# A nanobody against a helical face of cytochrome c

Helices are awkward surfaces to bind: their backbone groups are mostly paired already, and their flexible polar side chains are well served by water. This site on cytochrome c from Hyphomicrobiales mixed such side chains with glycines and hydrophobic residues, so a binder had to cover nonpolar surface without stranding polar groups. All structures and binding outcomes here were computed, and none was measured.

Target sequence: MKRTVFVASLLALGVTAAIAQSDVVEQRQDLMKQMGAQTRPIGGMLRGQEPFDLAKVQAGLKVFADNSQKAATLFPENTKGVGDTEALPSIWENKPKFDTAMSKFNQDAKTALASIKDEASFKAEMPKVMQNCGACHNDFRKKS

Starting nanobody (VHH): EVQLVESGGGLVQAGGSLRLSCVASGIDYTLFWMAWYRQPPGNERDWVATILLDLTDYADSVKGRFTVSRDNAKNTLYLQMNSLEPEDTATYYCWDFFDEIWGQGTLVTVSS

Co-folded model of the target and the binder:
């Protein structure tokens, strides 16, 4: 009698929690995809394939700043191993290091957004922002 | 299409040195966001070093022994490997972050 009610309550909570976990994983993946989409035009300008365009640089940096801030809150413990498995367990095993890396990326993006005003400052500052992508992925993303 | 071709691997005694090269073809621009990875026999690929313009970064296991560099005029990425250890035995690959392509690899064997 008490066991039957207890089991039914646990099942209902479990289903609700699983749905909420999937939404969080999808949100962080979408934020990462949006940031990745900015690297092509920025890389093209750094490689000399496209002319320097300050407005595109500023838009990309704003995406990096906004999305890194939001994504940093989307790695709660209950999403470990949920959905797409590209996120390594090391995120949760060393959460302070992961949080520091996300915070550094956010801060570097904001600093660059304030300091990049021309092609010379772009070439000097943007590589520092982009280096955060490689550094974080080496520690916290499954290699393809 | 972009292609990456590694060379310079071979057999070397522990404590020795090698310089690997990765030549890019099919592109008319500067190599500037590149990496070296290595795959030890029977294991997965491990990150070794990254270069982004003038910024470099290294795996802890190779810091102080390996140096990544590039020569833009030759479209070539280099990995200078000093003080080699048997644990450095692997197939070494270069990676282009923007085009997301691998080279074919060059084998390094470090004998004790």
């Amino acid at each position: 009698m008490k066991r039957t009610v207890f089991v039914a309550s646990l099942l209902a909570l479990g289903v609700t929690a699983a749905i909420a976990q999937s939404d969080v994983v999808e949100q962080r993946q979408d934020l990462m995809k949006q940031m990745g989409a900015q690297t092509r035009p920025i890389g093209g300008m750094l490689r000399g394939q496209e002319p320097f365009d300050l407005a595109k640089v500023q838009a990309g940096l704003k995406v990096f700043a906004d999305n890194s801030q939001k994504a940093a809150t989307l790695f709660p413990e209950n999403t470990k191993g949920v959905g797409d498995t590209e996120a390594l367990p090391s995120i949760w095993e060393n959460k302070p290091k992961f949080d520091t890396a996300m915070s550094k990326f956010n801060q570097d993006a904001k600093t660059a957004l304030a300091s990049i005003k021309d092609e010379a400052s772009f070439k000097a500052e943007m590589p520092k922002v982009m280096q955060n992508c490689g550094a974080c992925h080496n520690d916290f993303r499954k290699k393809s | 299409e972009v292609q990456l071709v590694e060379s310079g691997g071979g057999l070397v005694q522990a404590g020795g040195s090698l310089r690997l090269s990765c030549v890019a073809s099919g592109i008319d621009y500067t190599l500037f966001w590149m990496a070296w990875y290595r795959q030890p026999p029977g294991n997965e690929r491990d990150w070794v070093a990254t270069i982004l313009l003038d910024l470099t970064d290294y795996a802890d296991s190779v810091k102080g022994r390996f140096t990544v560099s590039r020569d833009n005029a030759k479209n070539t990425l280099y990995l200078q490997m000093n003080s080699l250890e048997p644990e450095d035995t692997a197939t070494y690959y270069c990676w282009d972050f923007f085009d997301e392509i691998w080279g074919q690899g060059t084998l390094v064997t470090v004998s004790s």

Residues are numbered sequentially along each chain, not by an antibody scheme. Initially, the binder's Phe32 and Phe98 lay against target Gly43 and Arg47, while Trp33 and the CDR2 leucines mainly faced the stretch from target Pro127 to Cys133. Each variant was compared with the parent sequence, meaning the best design up to that point.

## CDR3 and the Arg40 helix

Phe98Tyr, in the binder's CDR3, raised predicted affinity. Phenylalanine had rested against target Gly43 and Arg47. Tyrosine kept those contacts and added packing and hydrogen bonding with Arg40, including a bond to its backbone. The hydroxyl probably gave the ring a polar anchor at little cost to its fit, and this variant became the parent.

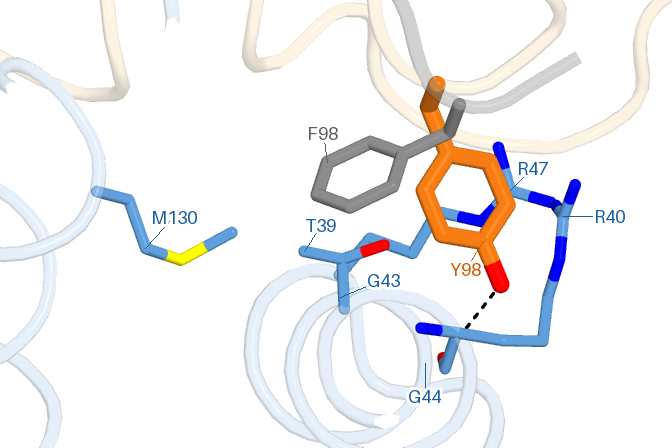
Phe98Tyr near target Arg40, Gly43 and Arg47, with the old side chain in gray, the new one in orange and target residues in blue. Each close-up shows one of several predicted models, with close polar atoms joined by dashes; the text follows the consensus of the predictions, so the two can differ.

With Thr50Ser/Tyr98Ser, predicted affinity fell sharply. The model could not place this binder reliably, so its contacts were unknown. In the parent, Thr50 of CDR2 only grazed target Gln131, whereas Tyr98 spanned Arg40, Gly43 and Arg47. Losing that ring was the likelier cause, although the pair could not be separated.

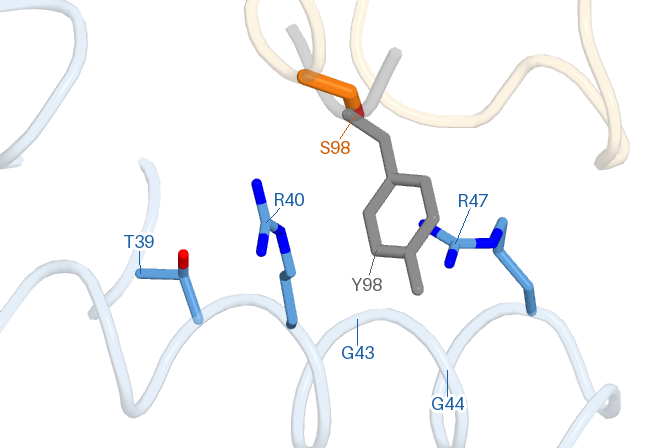
The Tyr98Ser substitution beside target Arg40, Gly43 and Arg47.

Phe32Tyr/Tyr98Phe scored below the parent. In CDR1, Tyr32 stayed against target Leu46 and Arg47 and hydrogen-bonded to the backbone of Gly43, where phenylalanine had simply packed. Phe98 touched Met130 but gave up Arg40. Since the second substitution undid the earlier gain, a hydroxyl at position 32 apparently could not replace one at 98.

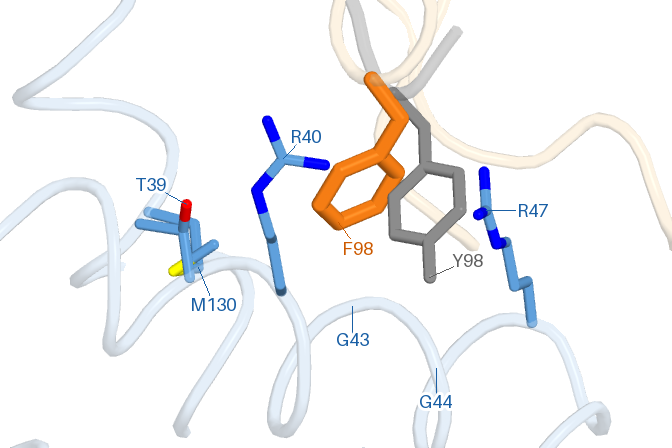
Tyr98Phe among target Arg40, Gly43, Arg47 and Met130.

## CDR2 and the edge of CDR1

Thr30Val/Leu52Phe brought a large fall in predicted affinity and left the binding pose uncertain. The binder's Thr30 had only brushed target Arg47, while Leu52 had sat against Pro127, Met130 and Gln131. A rigid phenyl ring may have been too bulky there, though a cost from Val30 could not be excluded.

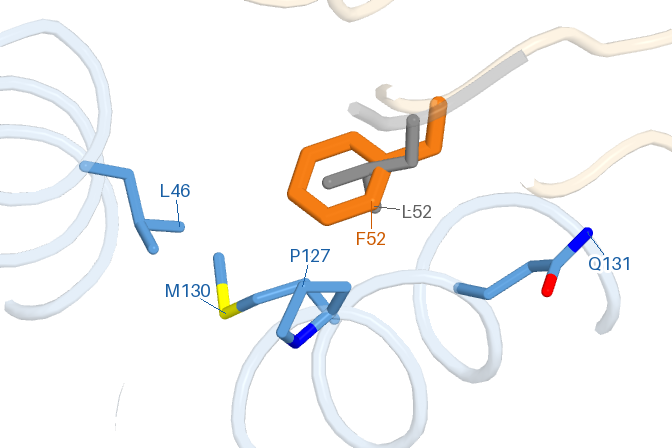
Leu52Phe facing target Pro127, Met130 and Gln131.

Asp28Tyr/Thr56Ser left predicted affinity essentially unchanged, and the parent was retained. Asp28 in CDR1 had made marginal contact with target Gln49, and tyrosine found no lasting partner. In CDR2, serine skimmed Gln131 just as threonine had. Both positions seemed too peripheral in this pose for the substitutions to matter.

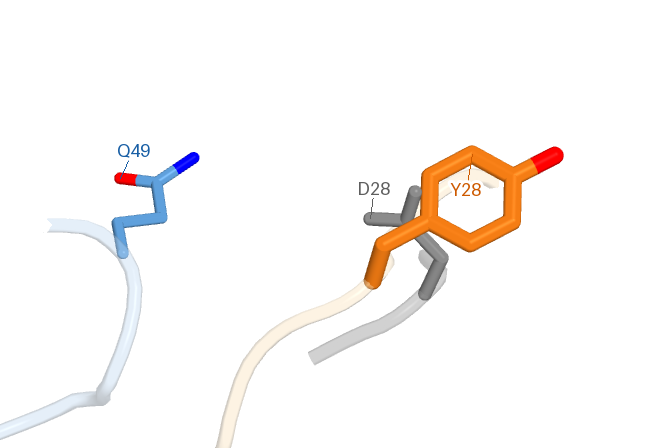
Asp28Tyr near target Gln49.

Thr30Lys/Leu52Val scored above the parent and was carried forward. Lys30 remained at the fringe of target Arg47, and Val52 kept leucine's contacts with Pro127, Met130 and Gln131. Elsewhere, the binder's Trp33 reached Thr39, Thr50 settled against Gln131, and Leu55 formed a backbone hydrogen bond to Gln131. A smaller residue at 52 may have let CDR2 sit closer, consistent with the phenylalanine result, but neither substitution was tested alone.

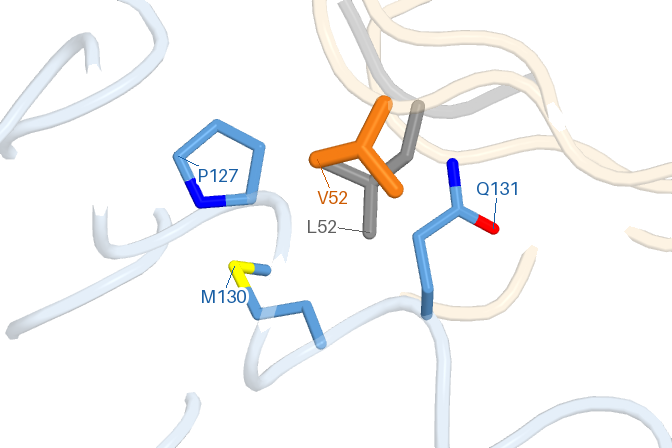
Leu52Val beside target Pro127, Met130 and Gln131.

Predicted affinity fell with Thr50His/Leu55His, both in CDR2. His50 lay against target Gln131 as threonine had. His55 kept the Pro127 contact and the backbone bond to Gln131, and gained a hydrogen bond to the backbone of Ala124, but lost leucine's packing against Lys128 and Gln131. The new bond may not have repaid the loss of nonpolar coverage, or His50 may have carried its own cost.

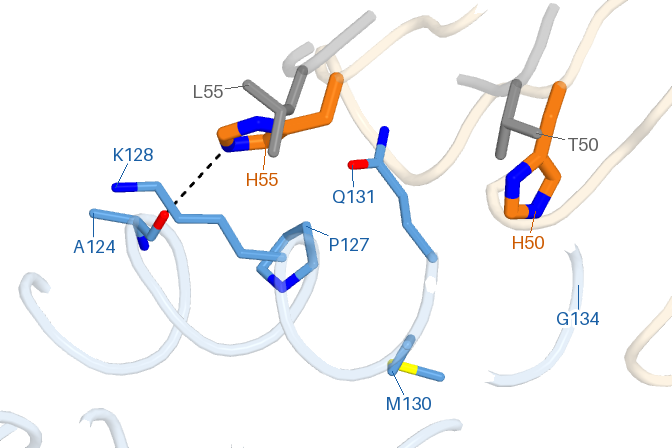
Thr50His and Leu55His near target Ala124, Pro127, Lys128 and Gln131.

## The aromatic residues facing Gly43 and Met130

Phe32Trp/Leu55Met scored far below the parent. Trp32 touched the same target residues as phenylalanine, namely Gly43, Leu46 and Arg47. Met55 retained Pro127, Lys128 and the backbone bond to Gln131, but no longer packed against that glutamine. The binder's Tyr98 also exchanged its backbone-mediated bonds with Arg40 for a side-chain bond. The larger ring at 32 might have disturbed Tyr98, which shared the same surface.

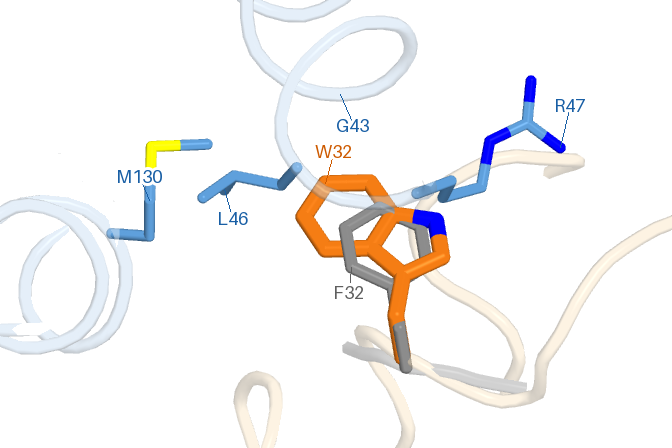
Phe32Trp against target Gly43, Leu46 and Arg47.

For Trp33Tyr/Tyr98Phe, predicted affinity dropped steeply. Trp33 in CDR1 had bridged target Thr39, Met130 and Cys133. Tyrosine packed against Met130 alone, while hydrogen-bonding to the backbone of Met130 and Gly134. Phe98 lost Arg40 and picked up Leu46 and Met130.

The pose shifted as well: the binder's Phe97 reached Thr39, but Phe32 left Gly43, Thr50 left Gln131 and Val52 left Met130. The broad indole probably helped seat the binder across both helices, although removing the Tyr98 hydroxyl likely contributed to the fall.

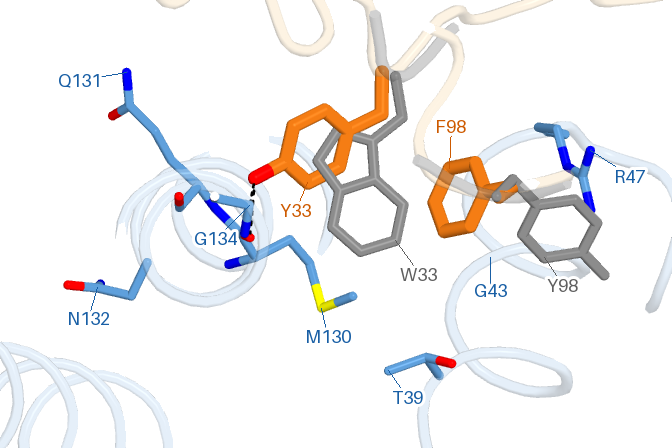
Trp33Tyr and Tyr98Phe near target Thr39, Gly43, Arg47, Met130 and Gly134.

## Around Arg47 and Gln131

Predicted affinity rose with Tyr29Gly/Asp57Glu, which became the parent. In CDR1, glycine surrendered most of tyrosine's contact with target Arg47, but neighboring Lys30 gained a backbone hydrogen bond to that arginine and Asp28 came against Gln49. Lys30 also approached the like-charged target Lys123. In CDR2, Glu57 lay against Gln131, which the shorter aspartate had scarcely reached. Greater loop freedom, longer reach or both could have accounted for the gain.

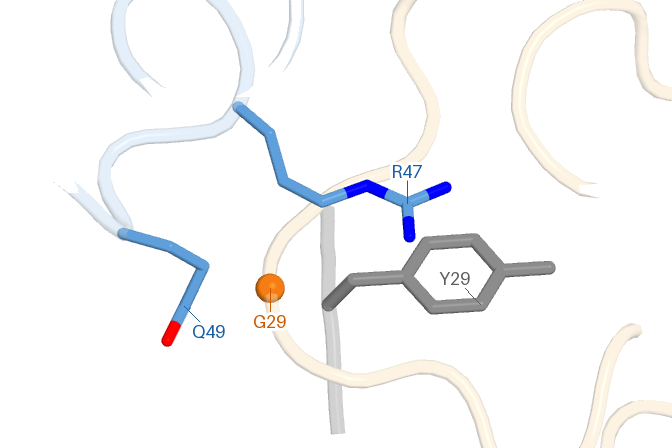
Tyr29Gly near target Arg47 and Gln49, with the old binder overlaid on the new pose.

Thr50Pro/Asp99Ser also scored above its parent and replaced it. Pro50 kept the packing against target Gln131 and added a backbone hydrogen bond, presumably through its carbonyl, since proline has no amide hydrogen. In CDR3, Ser99 gave up aspartate's salt bridge with Arg47 and made no persistent contact.

The binder's Asp28 left Gln49 and took over the backbone bond to Arg47 from Lys30, which moved away from Lys123. In the framework, Arg45 formed a backbone hydrogen bond to target Lys143, and Asp46 bonded to Asn138. Proline may have stiffened CDR2 in a useful shape. Whichever substitution was responsible, the salt bridge was dispensable in this combination.

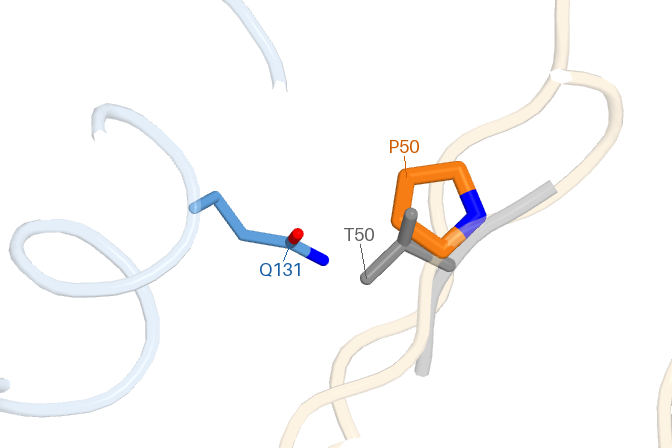
Thr50Pro beside target Gln131.

## The patch at Gly43 and Leu46

Phe32Trp/Tyr98Phe lowered predicted affinity greatly, and no dependable pose emerged. The parent's Phe32 had covered target Gly43, Leu46 and Arg47, with Tyr98 alongside, bonded to the Arg40 backbone. Enlarging one ring while removing the other's anchor plausibly upset their shared fit.

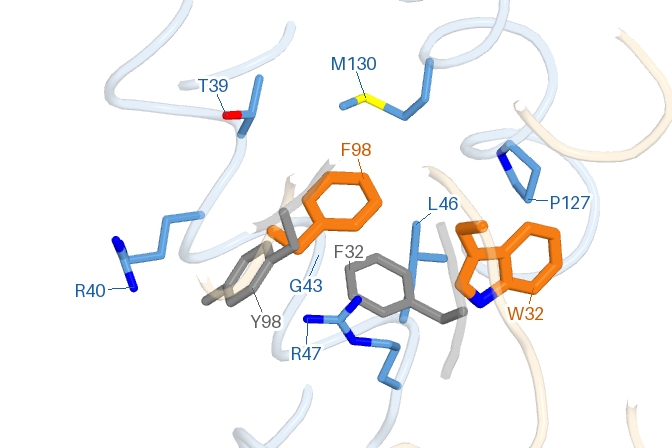
Phe32Trp and Tyr98Phe near target Arg40, Gly43, Leu46 and Arg47.

Asp28Glu/Phe32Trp came in far below the parent. Glu28 preserved the backbone bond to target Arg47, Trp32 added Met130 to phenylalanine's contacts, and the binder's Glu100 gained a salt bridge with Arg141. However, Arg45 lost its bond to Lys143, Pro50 its packing against Gln131, and Leu53 its contact with Lys123. Every variant containing Trp32 had now fallen heavily, which suggested that the indole was too large, though it always had a companion substitution.

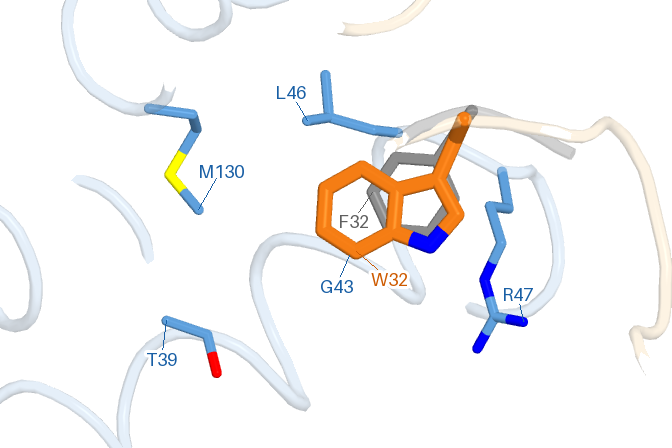
Phe32Trp among target Gly43, Leu46, Arg47 and Met130.

## CDR2 along Pro127 to Gln131

Leu55Ser/Phe97Tyr produced a large drop in predicted affinity. In CDR3, Tyr97 rested against target Gly134 as phenylalanine had. Ser55 kept Pro127 and the backbone bond to Gln131, and added a side-chain bond to that glutamine, but lost packing against both it and Lys128. The binder's Asp28 and Lys30 gained contacts with Gln49 and Arg47, respectively, while Arg45 lost its bond to Lys143 and Leu53 left Leu46. As with histidine, a hydrogen bond seemed poor compensation for leucine's nonpolar surface.

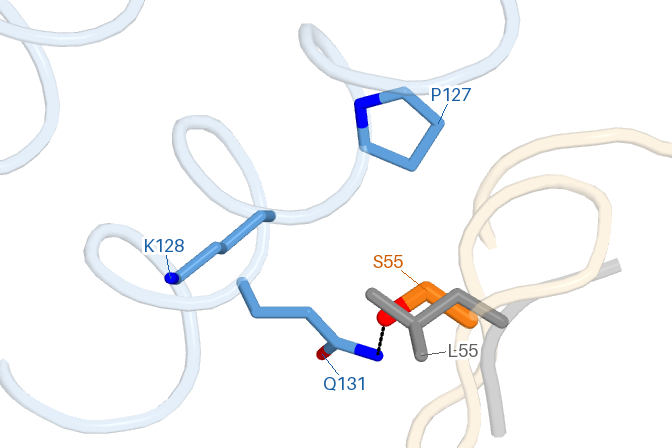
Leu55Ser beside target Pro127, Lys128 and Gln131.

With Leu53Glu/Leu55Ser, predicted affinity fell a long way, and the binder's placement was unresolved. Leu53 had contacted target Leu46, Lys123 and Pro127, and Leu55 had continued that coverage to Lys128 and Gln131. Glutamate could in principle pair with Lys123, but making both positions polar probably dismantled a hydrophobic patch.

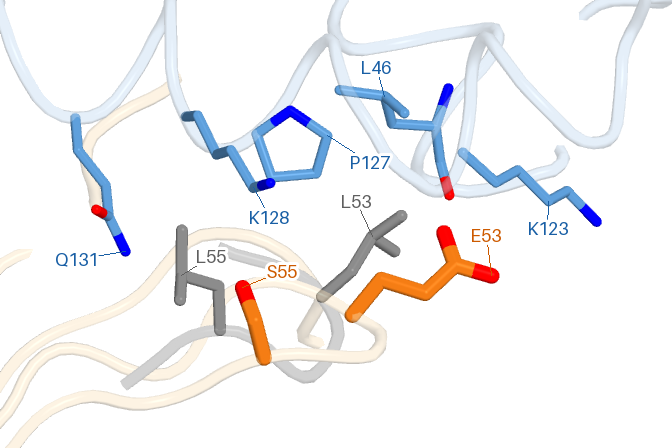
Leu53Glu and Leu55Ser facing target Leu46, Lys123, Pro127, Lys128 and Gln131.

Glu57Ser, on its own, scored far below the parent. Serine hardly reached target Gln131, against which glutamate had packed. The binder also lost the Arg45 bond to Lys143 and the packing of Pro50 against Gln131 and Leu53 against Leu46. Glutamate's length may have steadied the wider interface, though an effect of its charge remained possible.

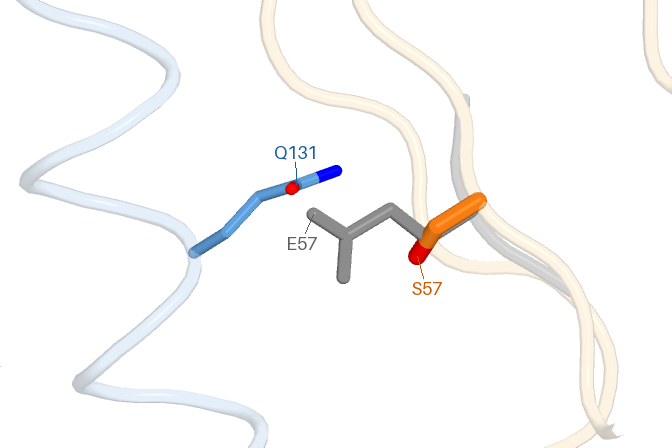
Glu57Ser near target Gln131.

## The interface as a whole

The best design carried Tyr29Gly/Thr30Lys/Thr50Pro/Leu52Val/Asp57Glu/Phe98Tyr/Asp99Ser. Its predicted affinity was far above that of the starting nanobody, and its interface was modelled with confidence.

Final sequence: EVQLVESGGGLVQAGGSLRLSCVASGIDGKLFWMAWYRQPPGNERDWVAPIVLDLTEYADSVKGRFTVSRDNAKNTLYLQMNSLEPEDTATYYCWDFYSEIWGQGTLVTVSS

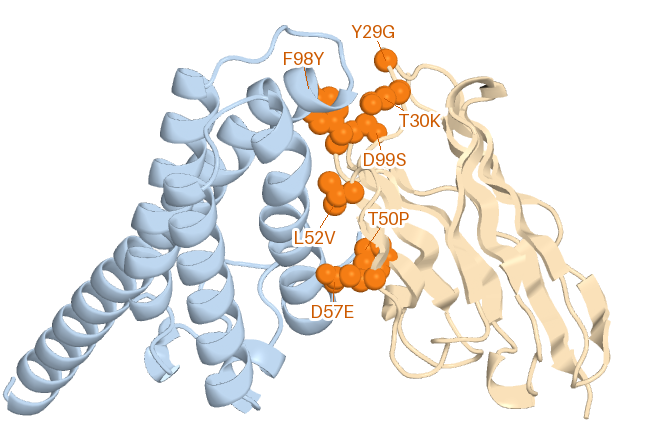
The final complex, with the target in pale blue, the binder in pale orange and side chains that differ from the start as orange spheres.

The predictions favored a closely fitted aromatic core: binder Tyr98 bonded to the target's Arg40 backbone, Phe32 over Gly43, Leu46 and Arg47, and Trp33 spanning Thr39, Met130 and Cys133. Along target Pro127 to Gln131, they favored compact Pro50 and Val52, leucines at 53 and 55, and the long side chain of Glu57. At the margins, the binder's Asp28 backbone bonded to Arg47, and framework Tyr37, Arg45, Asp46, Trp47 and Trp102 engaged Asn138 or Lys143, though those framework positions were never varied.

Only Tyr98 and Glu57 were supported by single substitutions, so the other preferences remained inferences. The predictions argued against larger rings at 32 and 52, a smaller ring at 33, polar replacements for the leucines at 53 and 55, serine at 57, and loss of tyrosine at 98. Added hydrogen bonds generally did not rescue variants that gave up established packing.